Client: My target is a winged helix-turn-helix transcriptional regulator from Candidatus Faecousia sp.: MTQSKFGVCPLFTFEKIISGKWMLPVLHRVEQNDGIRFGALLRCFPEITKATLTKQLRKLERVGFVSRTEREGYPRNVEYHLTAVGQEFLRVFSKVEDWCEIYLSDKAERQAKASSQQEGT

The starting design is an antibody Fv: VH: EVQLQQSGAELVRPGALVKLSCKASGFTFTDSVIHWVKQRPEQGLEWIGWIILSFDKTIYDPRFRGKASITADTSSNTAYLQLSSLTSEDAAVYYCATSRHPLYSLLDYWGQGTTLTVSA VL: DIQMTQSPSSLFASLGGKVTITCKASQDISSALAWFQHKPGKGPRLLIHYASVYEPGIPSRFSGSGSGRDYSFSISNLEPEDIATYYCLQYLFLRTFGGGTKLEIK

Predicted starting complex, target first:
Amino acid sequence: MTQSKFGVCPLFTFEKIISGKWMLPVLHRVEQNDGIRFGALLRCFPEITKATLTKQLRKLERVGFVSRTEREGYPRNVEYHLTAVGQEFLRVFSKVEDWCEIYLSDKAERQAKASSQQEGT
Amino acid sequence: EVQLQQSGAELVRPGALVKLSCKASGFTFTDSVIHWVKQRPEQGLEWIGWIILSFDKTIYDPRFRGKASITADTSSNTAYLQLSSLTSEDAAVYYCATSRHPLYSLLDYWGQGTTLTVSA
Amino acid sequence: DIQMTQSPSSLFASLGGKVTITCKASQDISSALAWFQHKPGKGPRLLIHYASVYEPGIPSRFSGSGSGRDYSFSISNLEPEDIATYYCLQYLFLRTFGGGTKLEIK
Repeated sequence: MTQSKFGVCPLFTFEKIISGKWMLPVLHRVEQNDGIRFGALLRCFPEITKATLTKQLRKLERVGFVSRTEREGYPRNVEYHLTAVGQEFLRVFSKVEDWCEIYLSDKAERQAKASSQQEGT
Repeated sequence: EVQLQQSGAELVRPGALVKLSCKASGFTFTDSVIHWVKQRPEQGLEWIGWIILSFDKTIYDPRFRGKASITADTSSNTAYLQLSSLTSEDAAVYYCATSRHPLYSLLDYWGQGTTLTVSA
Repeated sequence: DIQMTQSPSSLFASLGGKVTITCKASQDISSALAWFQHKPGKGPRLLIHYASVYEPGIPSRFSGSGSGRDYSFSISNLEPEDIATYYCLQYLFLRTFGGGTKLEIK
């Protein structure tokens, strides 16, 4: 599994970014509510742990989809924002989902037609 | 601000054809999807289908194939629902809906609805 | 096709009380399940998606849970503004609404 020193295959990078149960849901929630705080995010996802949410947000920062701003005060006020790169990623992923909906619909129609054709050879 | 403005109430005869409209603003229409939903008081909400504008593809619930035709005009940012061979069962409020979020098109923005009455 | 069976079809409850609505899918829908509130004269409002993920601005007294085929929606501490018809929606393949639950407060 040797990759070029200058680049990981773009599809391999995309696959690693989209992996995991919470990455896309968390990213979407930040897109819906720009400037959302950690506590509000945690309340949106009753099943997620603080540790898991922290890990997801650090991943989203690292890949450049989310930015973190910290405002002075006690307690410190940390806000999360969707970046332009994050917006572009969501647009791309939306087209992938659209294609999947079309693909599955076409597949179901082909299967329905095959089933409705009688065995009359 | 995402808005879906639907055409006004329609009164039509059985057997006729009607075309309802849904004008979109506040988002990139050509990158979006538009759903159509039928509501009758006793039947609740019924998903008719959607048009996926980035691929110019339309998908229907099997129950509405042959009854409904969904189209769009990208020059006017307007989606259409055409209903043919109208019967009293088609009398309903029809909603268009879209999703601002690109993930999981979930009908989070709705038009005001168009009331269709079929007089017999 | 995926069918959704929502129950009950109507509910009467008291202010401050709790109600629970259920939806059962004809097959495993992997938590691809949303809940809507529909009040007369307005378009439906999305409350919850992915079975338990809240939309922005939804009161904490609303909750959703479930997996596989079986999903629940609850409203605790009922308020007059909660009078509405509630629907589930599956979105794993195509879209299918449940039959709806009309909530009235006595």

How does it sit?

Consultant: Mostly against helices. The structures, like every gain, loss or unchanged result here, are computed rather than measured. Numbering is sequential along each chain; binder residues carry VH or VL, and the rest are the target's.

CDR-H2 and CDR-L3 cover the helical stretch from Asp98 to Ala108. VH Leu103 in CDR-H3 nestles among Leu24, Leu90 and Phe93, while CDR-L2 meets Cys44 through Pro46. Salt bridges join VH Asp31 to Lys95, VH Arg65 to Glu109, VH Arg100 to Glu31 and VL Arg95 to Glu101. This is our first template, the running best against which a variant is judged.

Client: What happens with VL Y54V and VL R95N?

Consultant: The predicted effect is strongly negative. VL Val54 keeps the backbone hydrogen bond with Cys44 and adds one to Arg29, but leaves Pro46. Neutral VL Asn95 loses the Glu101 salt bridge. Either loss could contribute.

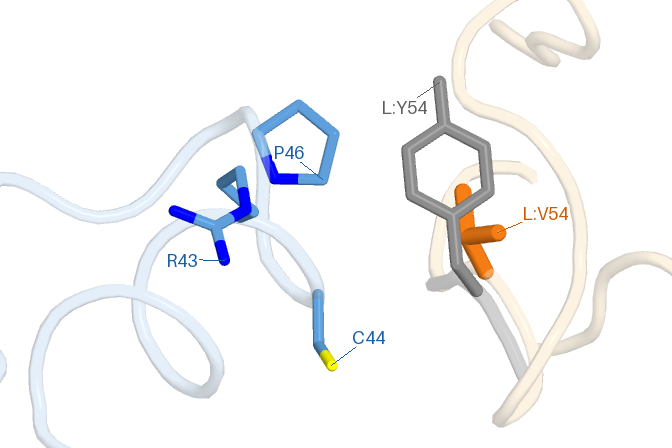
VL Y54V beside Arg43, Cys44 and Pro46, with the old side chain gray, the new one orange and target residues blue. The close-ups each come from a single predicted structure, whose polar contacts are dashed; some don't hold up in repeat predictions, and the text doesn't count them.

Client: And VH I59H with VH L103N?

Consultant: The modelled interaction gets much weaker, and no reliable pose emerges. In the template, VH Ile59 rests on Ile102 and Ser105, and VH Leu103 occupies its hydrophobic patch. Polar replacements probably suit these surfaces poorly.

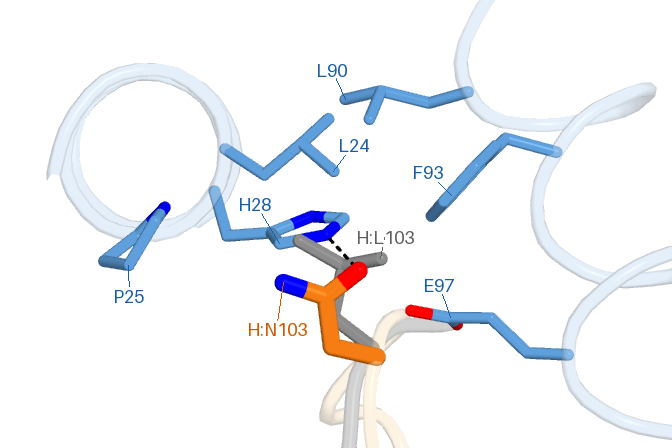
VH L103N among Leu24, Leu90 and Phe93.

Client: How about VH V33I and VL F93I?

Consultant: This variant is disfavored by the calculation. VH position 33 only grazes Asp98 either way. VL Phe93 lies across Leu104, Ser105 and Ala108, whereas isoleucine just brushes Ala108, suggesting that the ring's reach matters.

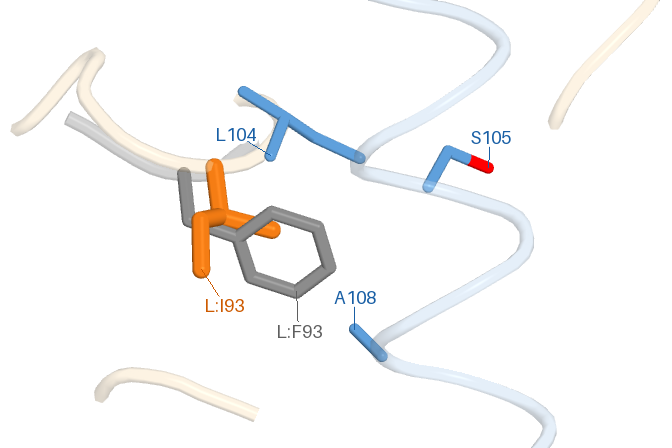
VL F93I beside Leu104, Ser105 and Ala108.

Client: What do VH I52M and VL Y50V do?

Consultant: They are predicted to weaken binding. VH Met52 retains the packing on Asp98 and Ile102, but VL Val50 gives up a glancing contact with Lys21, and VH His101 loses its hydrogen bond to His28. These small shifts leave the cause unclear.

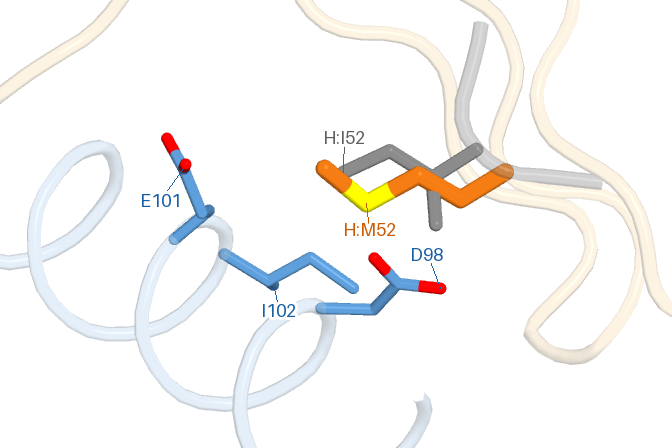
VH I52M beside Asp98, Glu101 and Ile102.

Client: And VH I52L with VL S52T?

Consultant: The predicted effect is about neutral, so the template stays. VH Leu52 keeps Asp98 but loses Ile102, while VL Thr52 settles against Pro46, which serine only skims. The changes may offset each other.

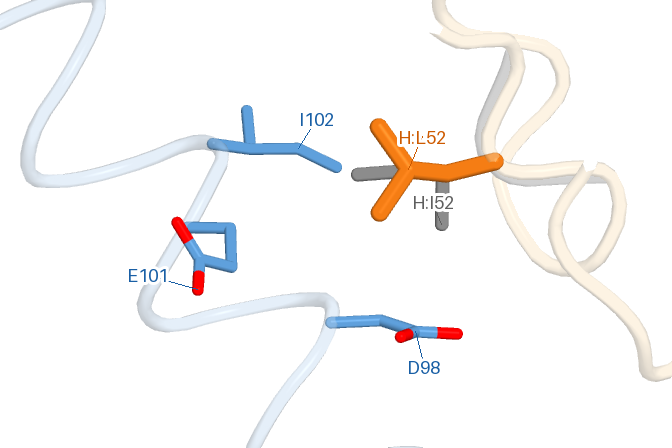
VH I52L beside Asp98, Glu101 and Ile102.

Client: What about VH H101F and VL R95A?

Consultant: The modelled interaction gets weaker. VH Phe101 still leans on His28 and reaches Leu90, but cannot make histidine's hydrogen bond. VL Ala95 drops the Glu101 salt bridge. The added packing apparently cannot repay the lost polar contacts.

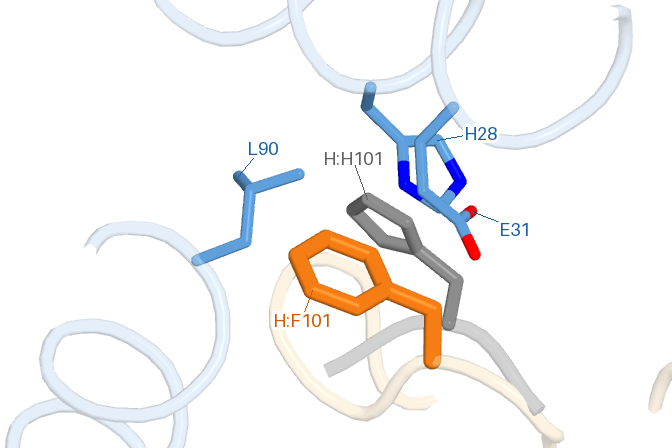
VH H101F near His28, Glu31 and Leu90.

Client: And VL R95E alone?

Consultant: It is strongly disfavored by the calculation, which finds no dependable pose. A negative charge replaces the positive partner of Glu101, so repulsion is a likely cause. This isolates VL position 95 as important.

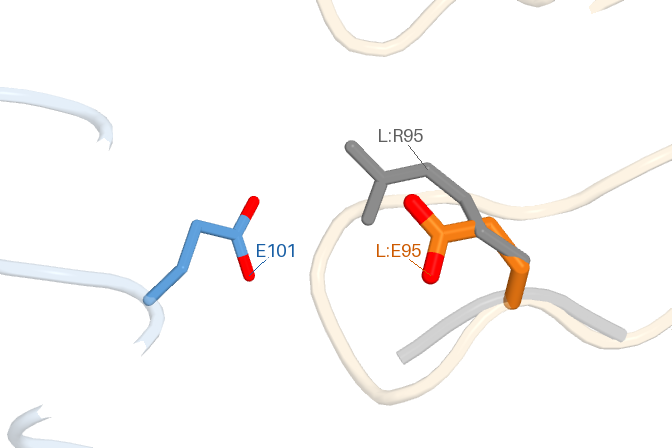
VL R95E near Glu101, with the variant laid onto the template's pose.

Client: How do VH P102V and VL F93T fare?

Consultant: Their predicted effect is negative. VH Val102 stays against Leu90 but swaps a backbone hydrogen bond to Ser94 for packing. VL Thr93 loses all the ring's helix contacts, probably because it is too short.

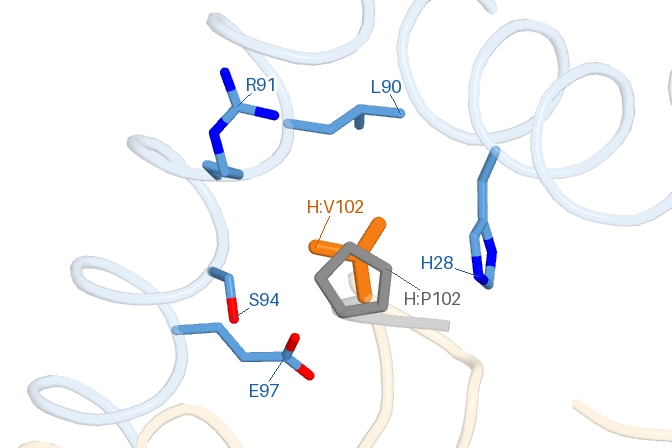
VH P102V near Leu90, Arg91 and Ser94.

Client: What of VH I59R with VL Y54S?

Consultant: The pair is predicted to weaken binding. VH Arg59 gains a salt bridge to Asp106 but leaves Ile102, and VH Arg65 loses its bridge to Glu109. VL Ser54 trades Cys44 and Pro46 for a backbone hydrogen bond to Arg29. The losses seem to outweigh the new charge pair.

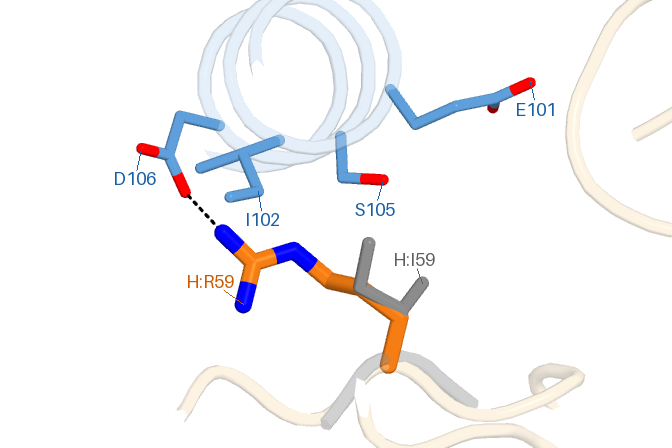
VH I59R near Ile102, Ser105 and Asp106.

Client: And VH V33R alone?

Consultant: The modelled interaction gets stronger, and this variant becomes the template. Where valine hardly reaches Asp98, the long, positive arginine forms a salt bridge with it and hydrogen-bonds to the Ser94 backbone. That plausibly explains the gain, despite VH His101 losing its hydrogen bond to His28.

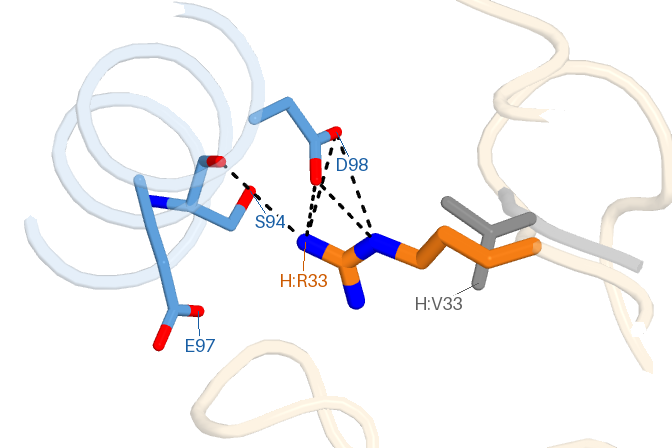
VH V33R beside Ser94, Glu97 and Asp98.

Client: What does VL F93V do?

Consultant: Its predicted effect is negative. Valine holds none of the contacts with Leu104, Ser105 and Ala108. As with isoleucine and threonine, a smaller branched side chain seems unable to stand in for the ring, and here no second substitution clouds the comparison.

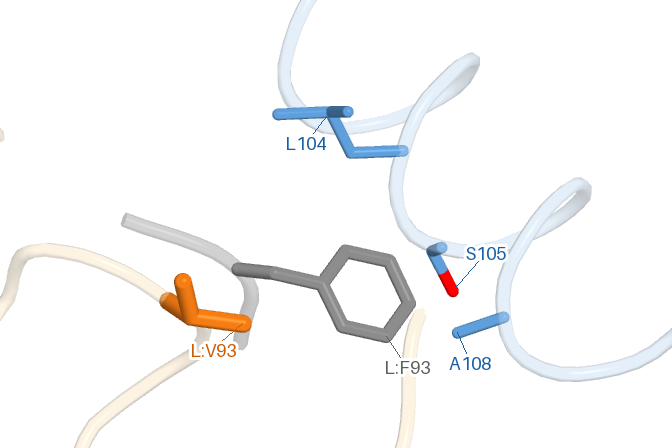
VL F93V beside Leu104, Ser105 and Ala108.

Client: How about VL Y54F and VL Y91R?

Consultant: They are favored by the calculation, and both enter the template. VL Phe54 preserves the Cys44 and Pro46 contacts, though a backbone hydrogen bond to Arg29 goes. VL Arg91 makes a salt bridge to Glu97, where tyrosine has no lasting partner. Nearby, VL Tyr50 gains packing on Lys21 and Trp22. The bridge is a plausible contributor, but neither substitution is tested alone.

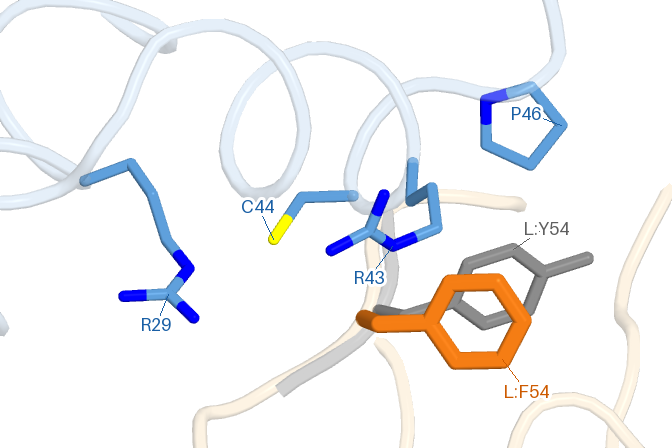
VL Y54F near Arg29, Cys44 and Pro46.

Client: And VH F55M with VL Y50W?

Consultant: Binding is predicted to weaken. VH Met55 keeps Trp99 and Ile102 but loses Lys95 and Asp98. VL Trp50 keeps Pro25 but loses Lys21 and Trp22, and VL Phe54 stops packing against Cys44 and Pro46. Methionine may cover too little surface, while tryptophan may unsettle CDR-L2.

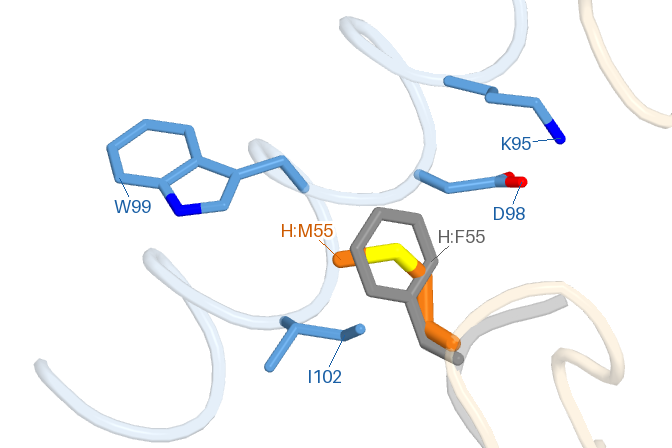
VH F55M beside Lys95, Asp98, Trp99 and Ile102.

Client: What happens with VH R100Y and VL R95L?

Consultant: The calculation disfavors them. VH Arg100 has no stable contact in this template, and tyrosine finds none. VL Leu95 forfeits the Glu101 bridge, and VH Leu103 slips from Leu90 and Phe93. New CDR-L2 contacts with Arg29 and Asn33 apparently do not compensate.

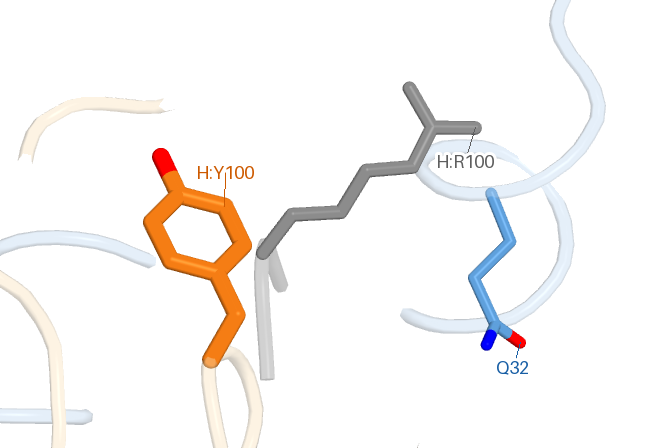
VH R100Y near Gln32.

Client: And VH H101Y with VH Y104F?

Consultant: The predicted effect is positive, and both are carried forward. VH Tyr101 lies against His28, Glu31 and Gln32 as histidine does, though without its hydrogen bond to Glu31. VH Phe104 keeps His28 and the backbone hydrogen bond to Glu97, and adds Leu24 and Pro25. Shedding the hydroxyl may suit those nonpolar neighbors, but the credit belongs to the pair.

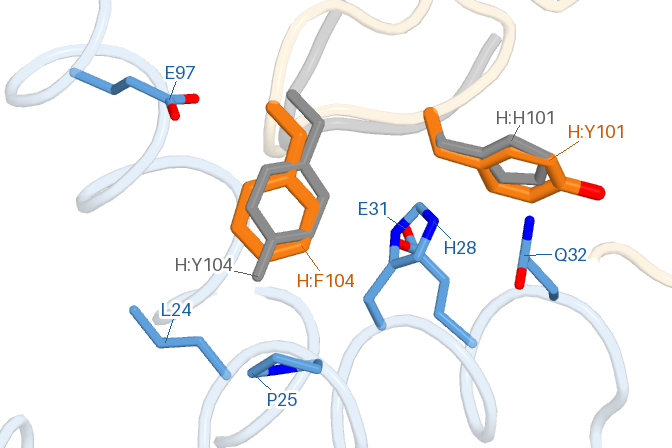
VH Y104F and VH H101Y among Leu24, Pro25, His28, Glu31, Gln32 and Glu97.

Client: Which design is best overall?

Consultant: The one combining VH V33R, VH H101Y, VH Y104F, VL Y54F and VL Y91R. Its modelled interaction is much stronger than the starting design's, and its interface is confidently predicted. Its sequence is: VH: EVQLQQSGAELVRPGALVKLSCKASGFTFTDSRIHWVKQRPEQGLEWIGWIILSFDKTIYDPRFRGKASITADTSSNTAYLQLSSLTSEDAAVYYCATSRYPLFSLLDYWGQGTTLTVSA VL: DIQMTQSPSSLFASLGGKVTITCKASQDISSALAWFQHKPGKGPRLLIHYASVFEPGIPSRFSGSGSGRDYSFSISNLEPEDIATYYCLQRLFLRTFGGGTKLEIK

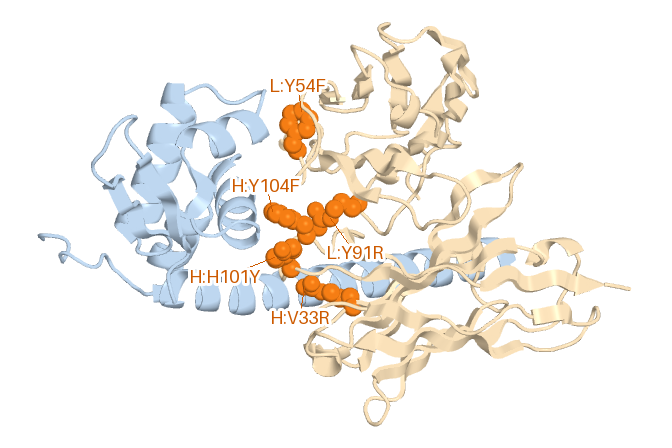
The whole final complex, with the target pale blue, the binder pale orange and side chains that differ from the start as orange spheres.

Client: So what does this target want from a binder?

Consultant: The predictions favor arginines facing its acidic helix: VH Arg33 at Asp98, VL Arg95 at Glu101 and, on paired evidence only, VL Arg91 at Glu97. They also favor a broad ring at VL position 93, spanning Leu104 to Ala108.

Paired substitutions suggest keeping hydrophobic VH Leu103 against Leu24, Leu90 and Phe93, with VH Phe55 and VH Ile59 around Ile102. They likewise support aromatic VH Tyr101 and VH Phe104 around His28, VL Tyr50 by Trp22 and VL Phe54 on Pro46.

The calculations argue against reversing or removing the charge at VL position 95, shrinking the contacting rings, making the hydrophobic contacts polar, or adding a salt bridge at the cost of established packing.